# Design review: an antibody Fv against ribosomal protein uL18

The target is uL18, a protein of the large ribosomal subunit, from Herminiimonas arsenicoxydans. Its site spans helices, strands and loops, mixing arginines and lysines with aromatic and aliphatic side chains.

Target sequence: MDKKQSRLRRGRQTRAKIAELKVIRLAVHRTNLHIYASIIGPDAKILASASTAEAEVRKELAGQSGAGGNVAAAALVGKRVAEKALKAGIAEVAFDRSGFRYHGRVKAVAEAAREAGLKF

Starting Fv: VH: EVQLVQSGAEVKKPGSSVKVSCKASGGIFRYGIISWVRQAPGQGLEWMGGIDLDEGTTNYAQKFQGRVTITADESTSTAYMELSSLRSEDTAVYYCARMPLLEGIYLALETSWGQGTLVTVSS VL: NFMLTQPHSVSESPGKTVTISCTRSSGSITSKYVYWYQQRPGSAPTTVIYRDKQRASGVPDRFSGSIDSSSNSASLTISGLKTEDEADYYCQSGDPYDPYMVFGGGTKLTVL

Predicted starting complex, target first:
């Protein structure tokens, strides 16, 4: 079985379990320039999102400089997505690091989201 | 369902080391956290440390930092805990416990427990 | 880190209901999932409750878990108590991010 077929099979099993348990996910994706956080329902619909690509986040970060800018930006994204989720009545999620390691910007999103009140 | 089978009981002298194994079967070894938990006679459960099998990251309780080493071998689906500089107070049953992850996603599903390994430290 | 405090022992008669508490010392009990384990003498722990309230496979519905945010505690409730329920019970909190596992001190349940 090649890598693509194995990944697709595992992905189907994961999605089936998520649907069975009605799990809402906090999914994180990062690129060289941006970090994205999404609240995803068990039906795969996006219920809330935040990213460093948003104008409001860029505006808030514009007056900042220093070595921790990417981590600070990730924390802001984590706080914003959690606040949006809570306003939508979503307090409990499963953290999905989307294959990225739990450190740096990914960890900062998660920690800020927990500090803002999400359970995971 | 994953089953965890541990190595057999050991009798050790003070100052020596012990290495306990925990072999997983019936599931996917790579996705999970293996923790080691001990229980001295008449006492409660005490977390010693654990390993994230996918990332390879280890975390140790401060009490055991410097004496405990936790490793894993994916090719044999086996985790190991080694405790050095043994003392009589280390006499306990040592358990492995697995917290499953579904492709790295923590869903807080049932924990699996090994059967326990008695380690007796006596002169 | 935080600690989980349980009563040392509880006792109750067959057919009655017992509740075992698990109080978290710092931070909110709701921030992480709570597990409950049963341990009979000479045996490994087995999962009774996971995800705060979910019964493990094969666990009778007379076992239930609950969370009380106002007292910052979790509880295991066993109704219709049977002599085979006599065991030690441990609460545990934690996740794969840190810390992995924090155990309560354990509660000896005696069925009189």
């Amino acid at each position: 079985m090649d890598k693509k077929q194995s990944r697709l099979r595992r992905g189907r099993q994961t999605r089936a379990k998520i649907a069975e348990l009605k799990v809402i996910r906090l999914a994180v994706h990062r690129t060289n320039l941006h970090i994205y956080a999404s609240i995803i329902g068990p039906d795969a619909k996006i219920l809330a999102s935040a990213s460093t690509a948003e104008a409001e986040v860029r505006k808030e970060l514009a007056g900042q400089s220093g070595a921790g800018g990417n981590v600070a930006a990730a924390a802001l994204v984590g706080k914003r997505v959690a606040e949006k989720a809570l306003k939508a009545g979503i307090a409990e999620v499963a953290f999905d690091r989307s294959g990225f390691r739990y450190h740096g910007r990914v960890k900062a999103v998660a920690e800020a989201a927990r500090e803002a009140g999400l359970k995971f | 369902e994953v089953q965890l089978v541990q190595s057999g009981a050991e009798v050790k002298k003070p100052g020596s080391s012990v290495k306990v194994s925990c072999k997983a079967s019936g599931g996917i070894f790579r996705y999970g956290i293996i923790s080691w938990v001990r229980q001295a006679p008449g006492q409660g459960l005490e977390w010693m440390g654990g390993i994230d099998l996918d990332e390879g990251t280890t975390n140790y309780a401060q009490k055991f930092q410097g004496r405990v080493t936790i490793t894993a071998d994916e090719s044999t689906s086996t985790a190991y805990m080694e405790l050095s500089s043994l003392r009589s107070e280390d006499t306990a049953v040592y358990y492995c416990a697995r917290m499953p992850l579904l492709e790295g996603i923590y869903l807080a599903l049932e924990t699996s427990w090994g059967q326990g390994t008695l380690v007796t430290v006596s002169s | 880190n935080f600690m989980l405090t349980q009563p040392h022992s509880v006792s109750e008669s067959p057919g009655k209901t017992v509740t075992i508490s698990c109080t978290r010392s710092s931070g909110s009990i709701t921030s992480k999932y709570v597990y409950w384990y049963q341990q009979r003498p000479g045996s490994a722990p087995t999962t009774v409750i996971y995800r705060d309230k979910q019964r493990a496979s094969g666990v009778p519905d007379r076992f239930s878990g609950s969370i009380d945010s106002s007292s910052n505690s979790a509880s295991l409730t066993i109704s219709g108590l049977k002599t085979e329920d006599e065991a030690d019970y441990y609460c545990q909190s934690g996740d794969p991010y840190d810390p992995y596992m924090v155990f309560g001190g354990g509660t000896k349940l005696t069925v009189l």

Binder residues carry H: (heavy) or L: (light), and target residues have no prefix. Numbering runs sequentially along each chain rather than by an antibody scheme. All structures and outcomes here are computed, not measured.

Initially, the heavy chain meets the helix around Thr14 and the loop around Arg97, while the light chain reaches Glu92, Phe95, Tyr102, Arg114 and Lys119. Each variant is built on and compared with the incumbent, the best design so far.

## CDR-H3 and CDR-L1 at Lys17, Arg114 and Lys119

For the H:L102Q/L:K32D variant, predicted affinity falls relative to the starting design. H:Leu102 originally rests against Thr14 and Lys17, and L:Lys32 sits near the like-charged Arg114. An aspartate there looks complementary, but the variant cannot be placed reliably, so its contacts offer no explanation.

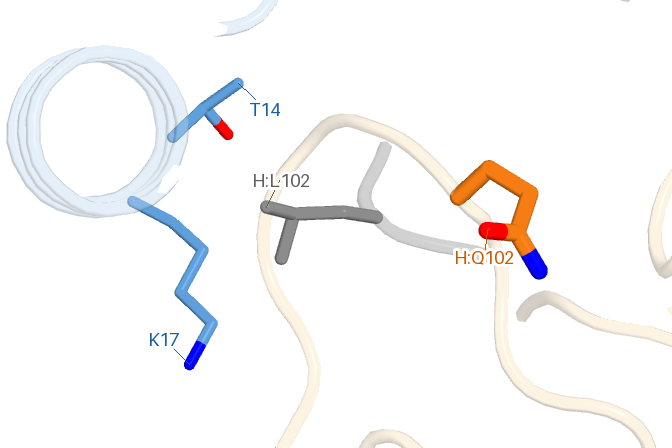
H:L102Q is overlaid on the earlier pose beside Thr14 and Lys17, with the old side chain gray, the new one orange and target residues blue. Only one of the repeated predictions is pictured each time, with dashes for its possible hydrogen bonds; only those that persist from model to model count as bonds in the text.

The prediction for H:L109I/L:T30I is a steep decline from the incumbent. H:Leu109 only grazes Lys17 and Leu21, and L:Thr30 hydrogen-bonds to Lys119 through its backbone. No trustworthy pose emerges for the isoleucines, and the starting design stays.

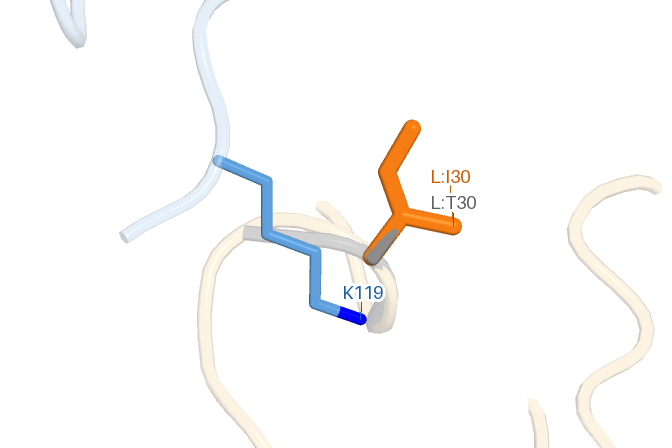
L:T30I is superimposed on the earlier pose beside Lys119.

## The Phe95–Arg114 surface

With H:E55D/L:S31T/L:D98E, the binder is predicted to hold the target more firmly, and this becomes the incumbent. The shorter H:Asp55 keeps the Arg97 salt bridge but gives up contacts with Arg101 and Tyr102. L:Thr31, like the serine, only skims the target. Where L:Asp98 had no stable contact, L:Glu98 lies against Tyr102 and pairs with Lys107, despite nearby Glu111. Its extra reach plausibly helps, though no substitution is isolated.

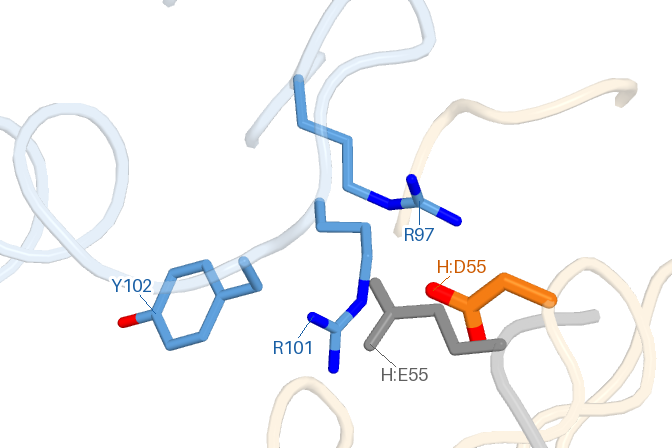
H:E55D is shown with Arg97, Arg101 and Tyr102.

For L:K32Y/L:Y97L, predicted affinity rises sharply, and both substitutions are carried forward. L:Tyr32 lies against Arg114, replacing a likely repulsion with a ring suited to arginine's flat, charged group. L:Leu97 still packs against Phe95 and Tyr102, though it loses the tyrosine's hydrogen bond to the Phe95 backbone. L:Asp95 also gains a hydrogen bond to Tyr102. Either substitution could contribute.

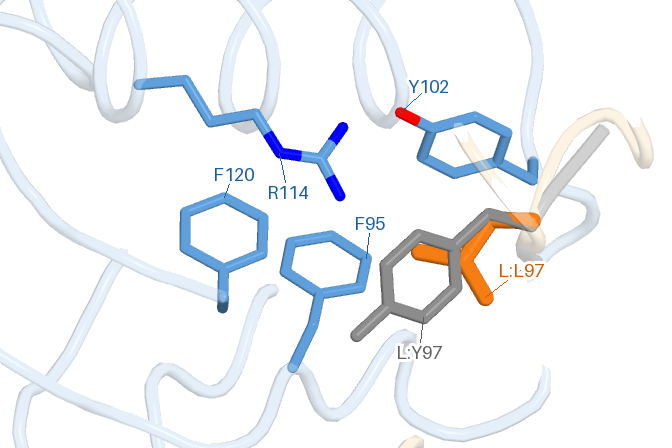
L:Y97L is shown among Phe95, Tyr102, Arg114 and Phe120.

The computed result for H:D55A/H:T57R/H:Y106F is a decline from the incumbent. H:Ala55 trades the Arg97 salt bridge for a backbone hydrogen bond to Arg101. H:Arg57 loses the threonine's bond to Arg101 and merely brushes Tyr102 and His103. H:Phe106 keeps the backbone pairing with Phe95 but leaves Phe120. Removing an acid and adding a base beside a basic loop may outweigh the contacts gained at Ala94 and Glu92.

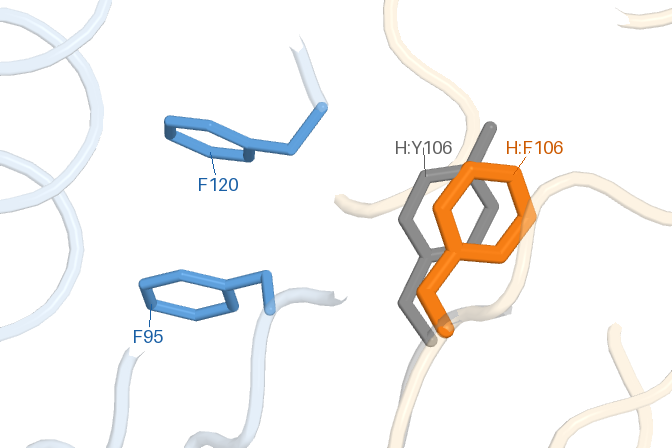
H:Y106F appears beside Phe95 and Phe120.

With L:T31D/L:E98D, the modelled hold is far weaker. Position 31 stays marginal, grazing Arg114 but no longer Phe120. L:Asp98 retains the Lys107 salt bridge and adds packing against Tyr102, while the distant H:Glu103 loses its hydrogen bond to Thr14. These modest changes do not explain so large a drop.

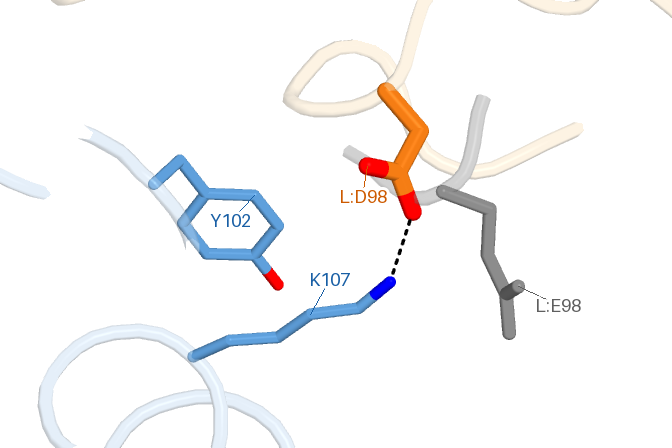
L:E98D is shown with Tyr102 and Lys107.

For L:Y33D/L:D95I, predicted affinity falls steeply. In the incumbent, L:Tyr33 hydrogen-bonds to Glu92 and lies against Lys119 and Phe120, while L:Asp95 engages Tyr102 and Arg114. The variant has no dependable pose. Plausibly, an acid near Glu92 is unwelcome, and isoleucine cannot replace a salt bridge.

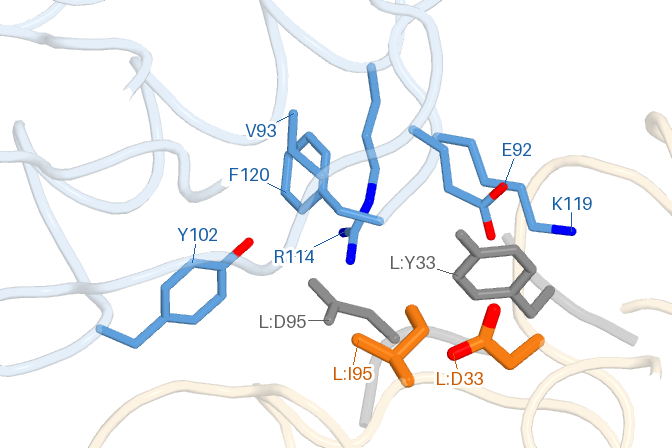
L:Y33D/L:D95I is shown with Glu92, Tyr102, Arg114, Lys119 and Phe120.

## The Arg10–Ile18 helix and the Arg97 and Lys119 loops

The prediction for H:Y31D/L:Y100L is an improvement, making it the incumbent. Neither position contacts the target steadily, before or after. Elsewhere, H:Ile28 meets Arg10, H:Ile105 meets Arg25 and L:Arg51 pairs with Glu92, while H:Asp55 loses its Arg97 bridge. The benefit seems indirect, perhaps through loop positioning or overall charge.

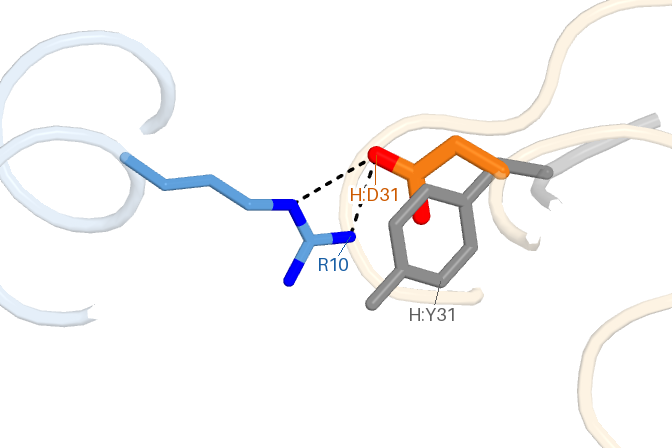
H:Y31D is shown with Arg10.

With H:D52R/H:L102M, the binder is expected to hold less firmly. H:Asp52 forms a salt bridge with Arg97, whereas arginine brings positive charge close to Arg97 and Arg101. H:Met102 keeps the leucine's contacts with Thr14 and Lys17 but loses Ile18, and H:Ile105 shifts from Arg25 to Ile18. Repulsion is a likely cause.

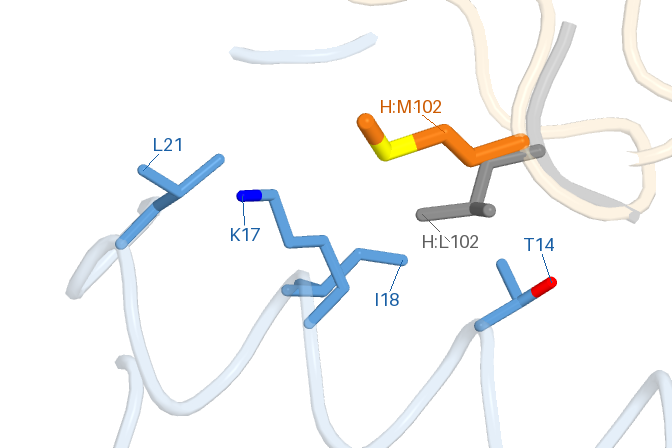
H:L102M appears with Thr14, Lys17, Ile18 and Leu21.

For L:Y32E/L:Y33E/L:E98G, computed affinity drops far below the incumbent's. The substitutions remove the rings lying against Arg114, Lys119 and Phe120, along with the acid paired with Lys107. The new pose is too uncertain to read, but the result suggests that negative charge cannot stand in for those interactions.

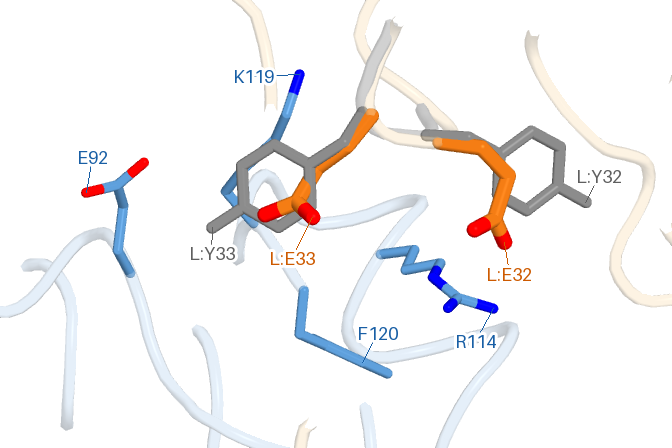
L:Y32E/L:Y33E is overlaid on the earlier pose with Glu92, Arg114, Lys119 and Phe120.

H:D52M/H:L102D brings no clear departure from the incumbent's predicted affinity and is not kept. H:Met52 only brushes Arg97, losing the salt bridge, H:Asp102 gives up the leucine's helix packing, and H:Ile28 leaves Arg10. H:Asp55 now pairs with Arg97 and Arg101, which may compensate.

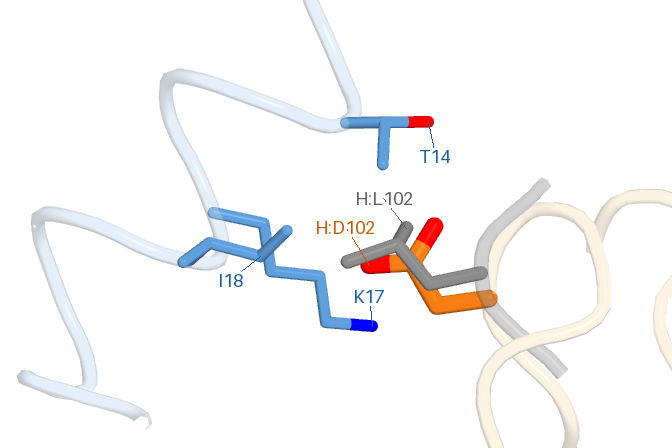
H:L102D is shown with Thr14, Lys17 and Ile18.

With H:D52E/L:T30Q/L:L97M, the modelled hold is about as firm, so the incumbent stays. H:Glu52 preserves the Arg97 salt bridge, and L:Gln30 the backbone bond to Lys119. L:Met97 keeps Phe95 and Tyr102 and adds Phe120, while H:Asp55 regains Arg97. The substitutions conserve the contact chemistry, and the additions bring no evident net gain.

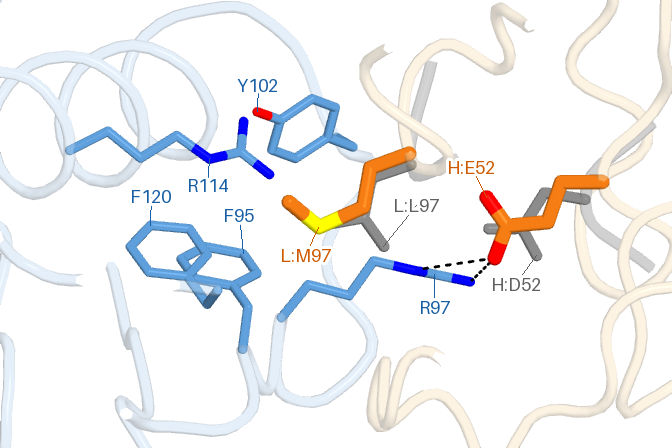
H:D52E/L:L97M appears with Phe95, Arg97, Tyr102, Arg114 and Phe120.

## The strands and their flanking helices

For H:E103N/L:T31W/L:R51Y, predicted affinity falls. H:Asn103 keeps the Thr14 contacts and reaches Arg10, which H:Ile28 leaves. L:Trp31 exchanges packing against Arg114 for a backbone bond to it and contact with Glu115. L:Tyr51 forfeits the Glu92 salt bridge, and L:Tyr33 also loses its bond there. Stripping Glu92 of these partners may explain the decline.

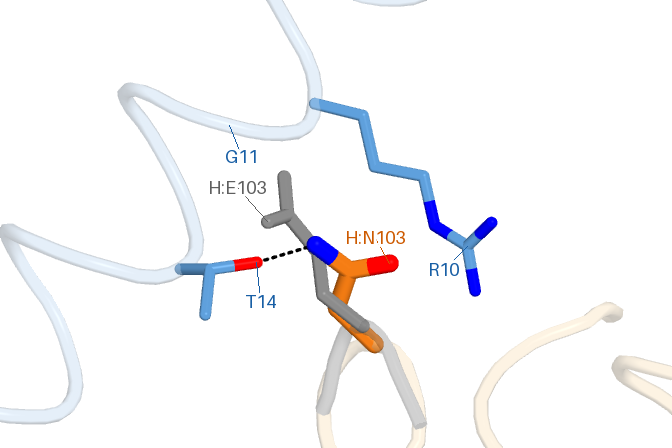
H:E103N is shown with Arg10, Gly11 and Thr14.

The computed outcome for H:I28V/H:I105G is a decline. H:Val28 no longer reaches Arg10, and H:Gly105 loses the packing against Arg25 and Asp96. Next door, H:Tyr106 loses Phe120 and its backbone pairing with Phe95, while H:Leu107 moves from Val23 to Leu21. Glycine's flexibility may unsettle this stretch of CDR-H3.

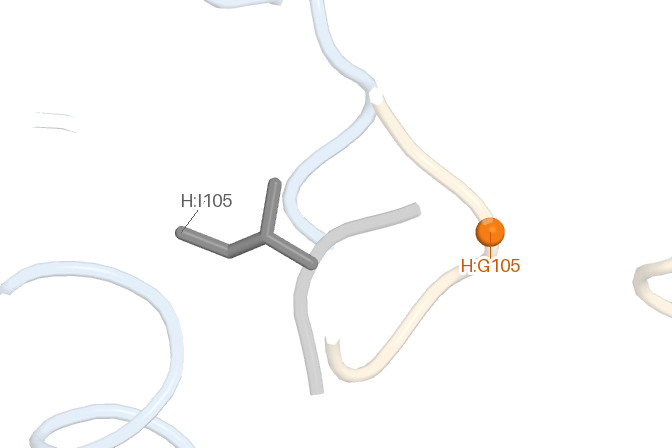
H:I105G is shown with the old binder overlaid on the new pose and no target residue close enough to draw.

With H:I105Y/L:T31S/L:L97F, the binder is predicted to hold much less firmly. H:Tyr105 keeps Arg25 and Asp96 and adds Ile18, and L:Phe97 keeps Phe95 and Tyr102. L:Ser31 swaps packing against Arg114 for a backbone hydrogen bond. The larger rings may fit awkwardly, but the contacts do not account for the loss.

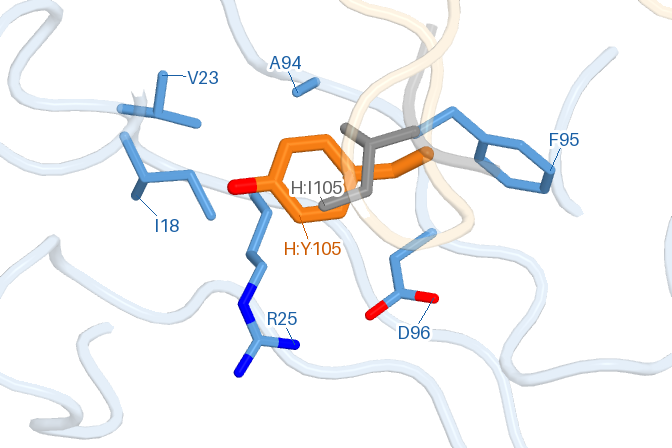
H:I105Y appears among Ile18, Val23, Arg25, Ala94, Phe95 and Asp96.

For H:I28E/L:Y32D, modelled affinity falls. H:Glu28 still rests against Arg10, but L:Asp32 loses the tyrosine's Arg114 packing and Lys119 backbone bond. Other binder residues lose packing at Thr14, Arg25 and Tyr102. Every variant with an acid at this light-chain position fares worse, suggesting a preference for the ring, though each carries other substitutions.

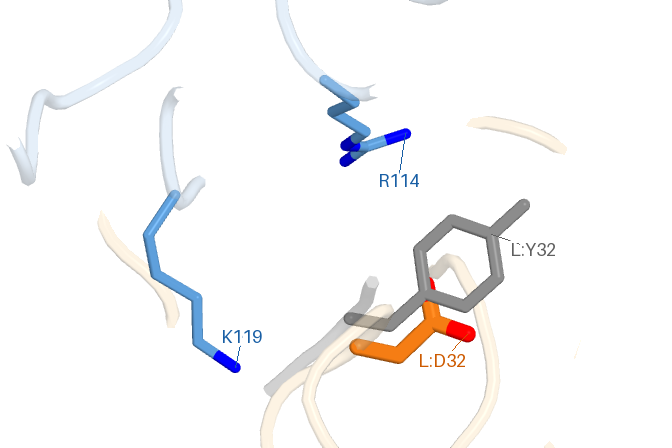
L:Y32D is shown with Arg114 and Lys119.

## The whole interface

The best design carries H:Y31D/H:E55D/L:S31T/L:K32Y/L:Y97L/L:D98E/L:Y100L. It is predicted to bind far better than the start, with a confidently modelled interface.

Final Fv: VH: EVQLVQSGAEVKKPGSSVKVSCKASGGIFRDGIISWVRQAPGQGLEWMGGIDLDDGTTNYAQKFQGRVTITADESTSTAYMELSSLRSEDTAVYYCARMPLLEGIYLALETSWGQGTLVTVSS VL: NFMLTQPHSVSESPGKTVTISCTRSSGSITTYYVYWYQQRPGSAPTTVIYRDKQRASGVPDRFSGSIDSSSNSASLTISGLKTEDEADYYCQSGDPLEPLMVFGGGTKLTVL

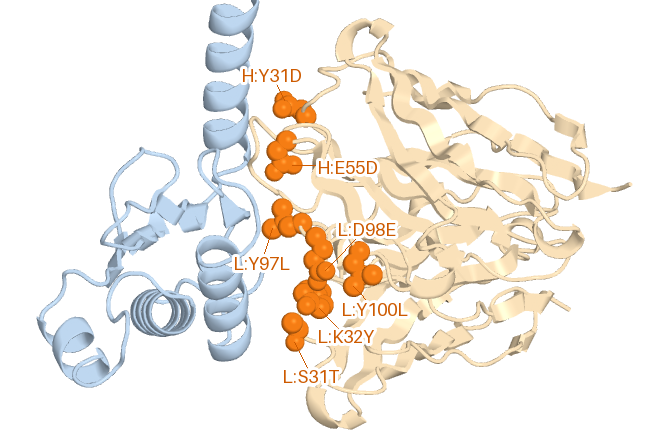
The final complex shows the target in pale blue, the binder in pale orange and side chains changed from the start as orange spheres.

On the light chain, the predictions favor aromatic L:Tyr32 and L:Tyr33 against Arg114, Lys119 and Phe120, and aliphatic L:Leu97, or methionine, against Phe95 and Tyr102. Around these sit matched charges: L:Arg51 with Glu92, L:Asp52 with Lys119, L:Asp95 with Arg114 and L:Glu98 with Lys107.

On the heavy chain, they favor an acidic CDR-H2 facing Arg97 and Arg101, with H:Ile105, H:Tyr106 and H:Leu107 packed along the strands. H:Asp52 and H:Leu102 appear more replaceable.

Since substitutions are only tested in groups, individual preferences remain inferences. The predictions argue against arginine in CDR-H2, acids replacing the CDR-L1 tyrosines, glycine or tyrosine replacing H:Ile105, and leaving Glu92 unpartnered.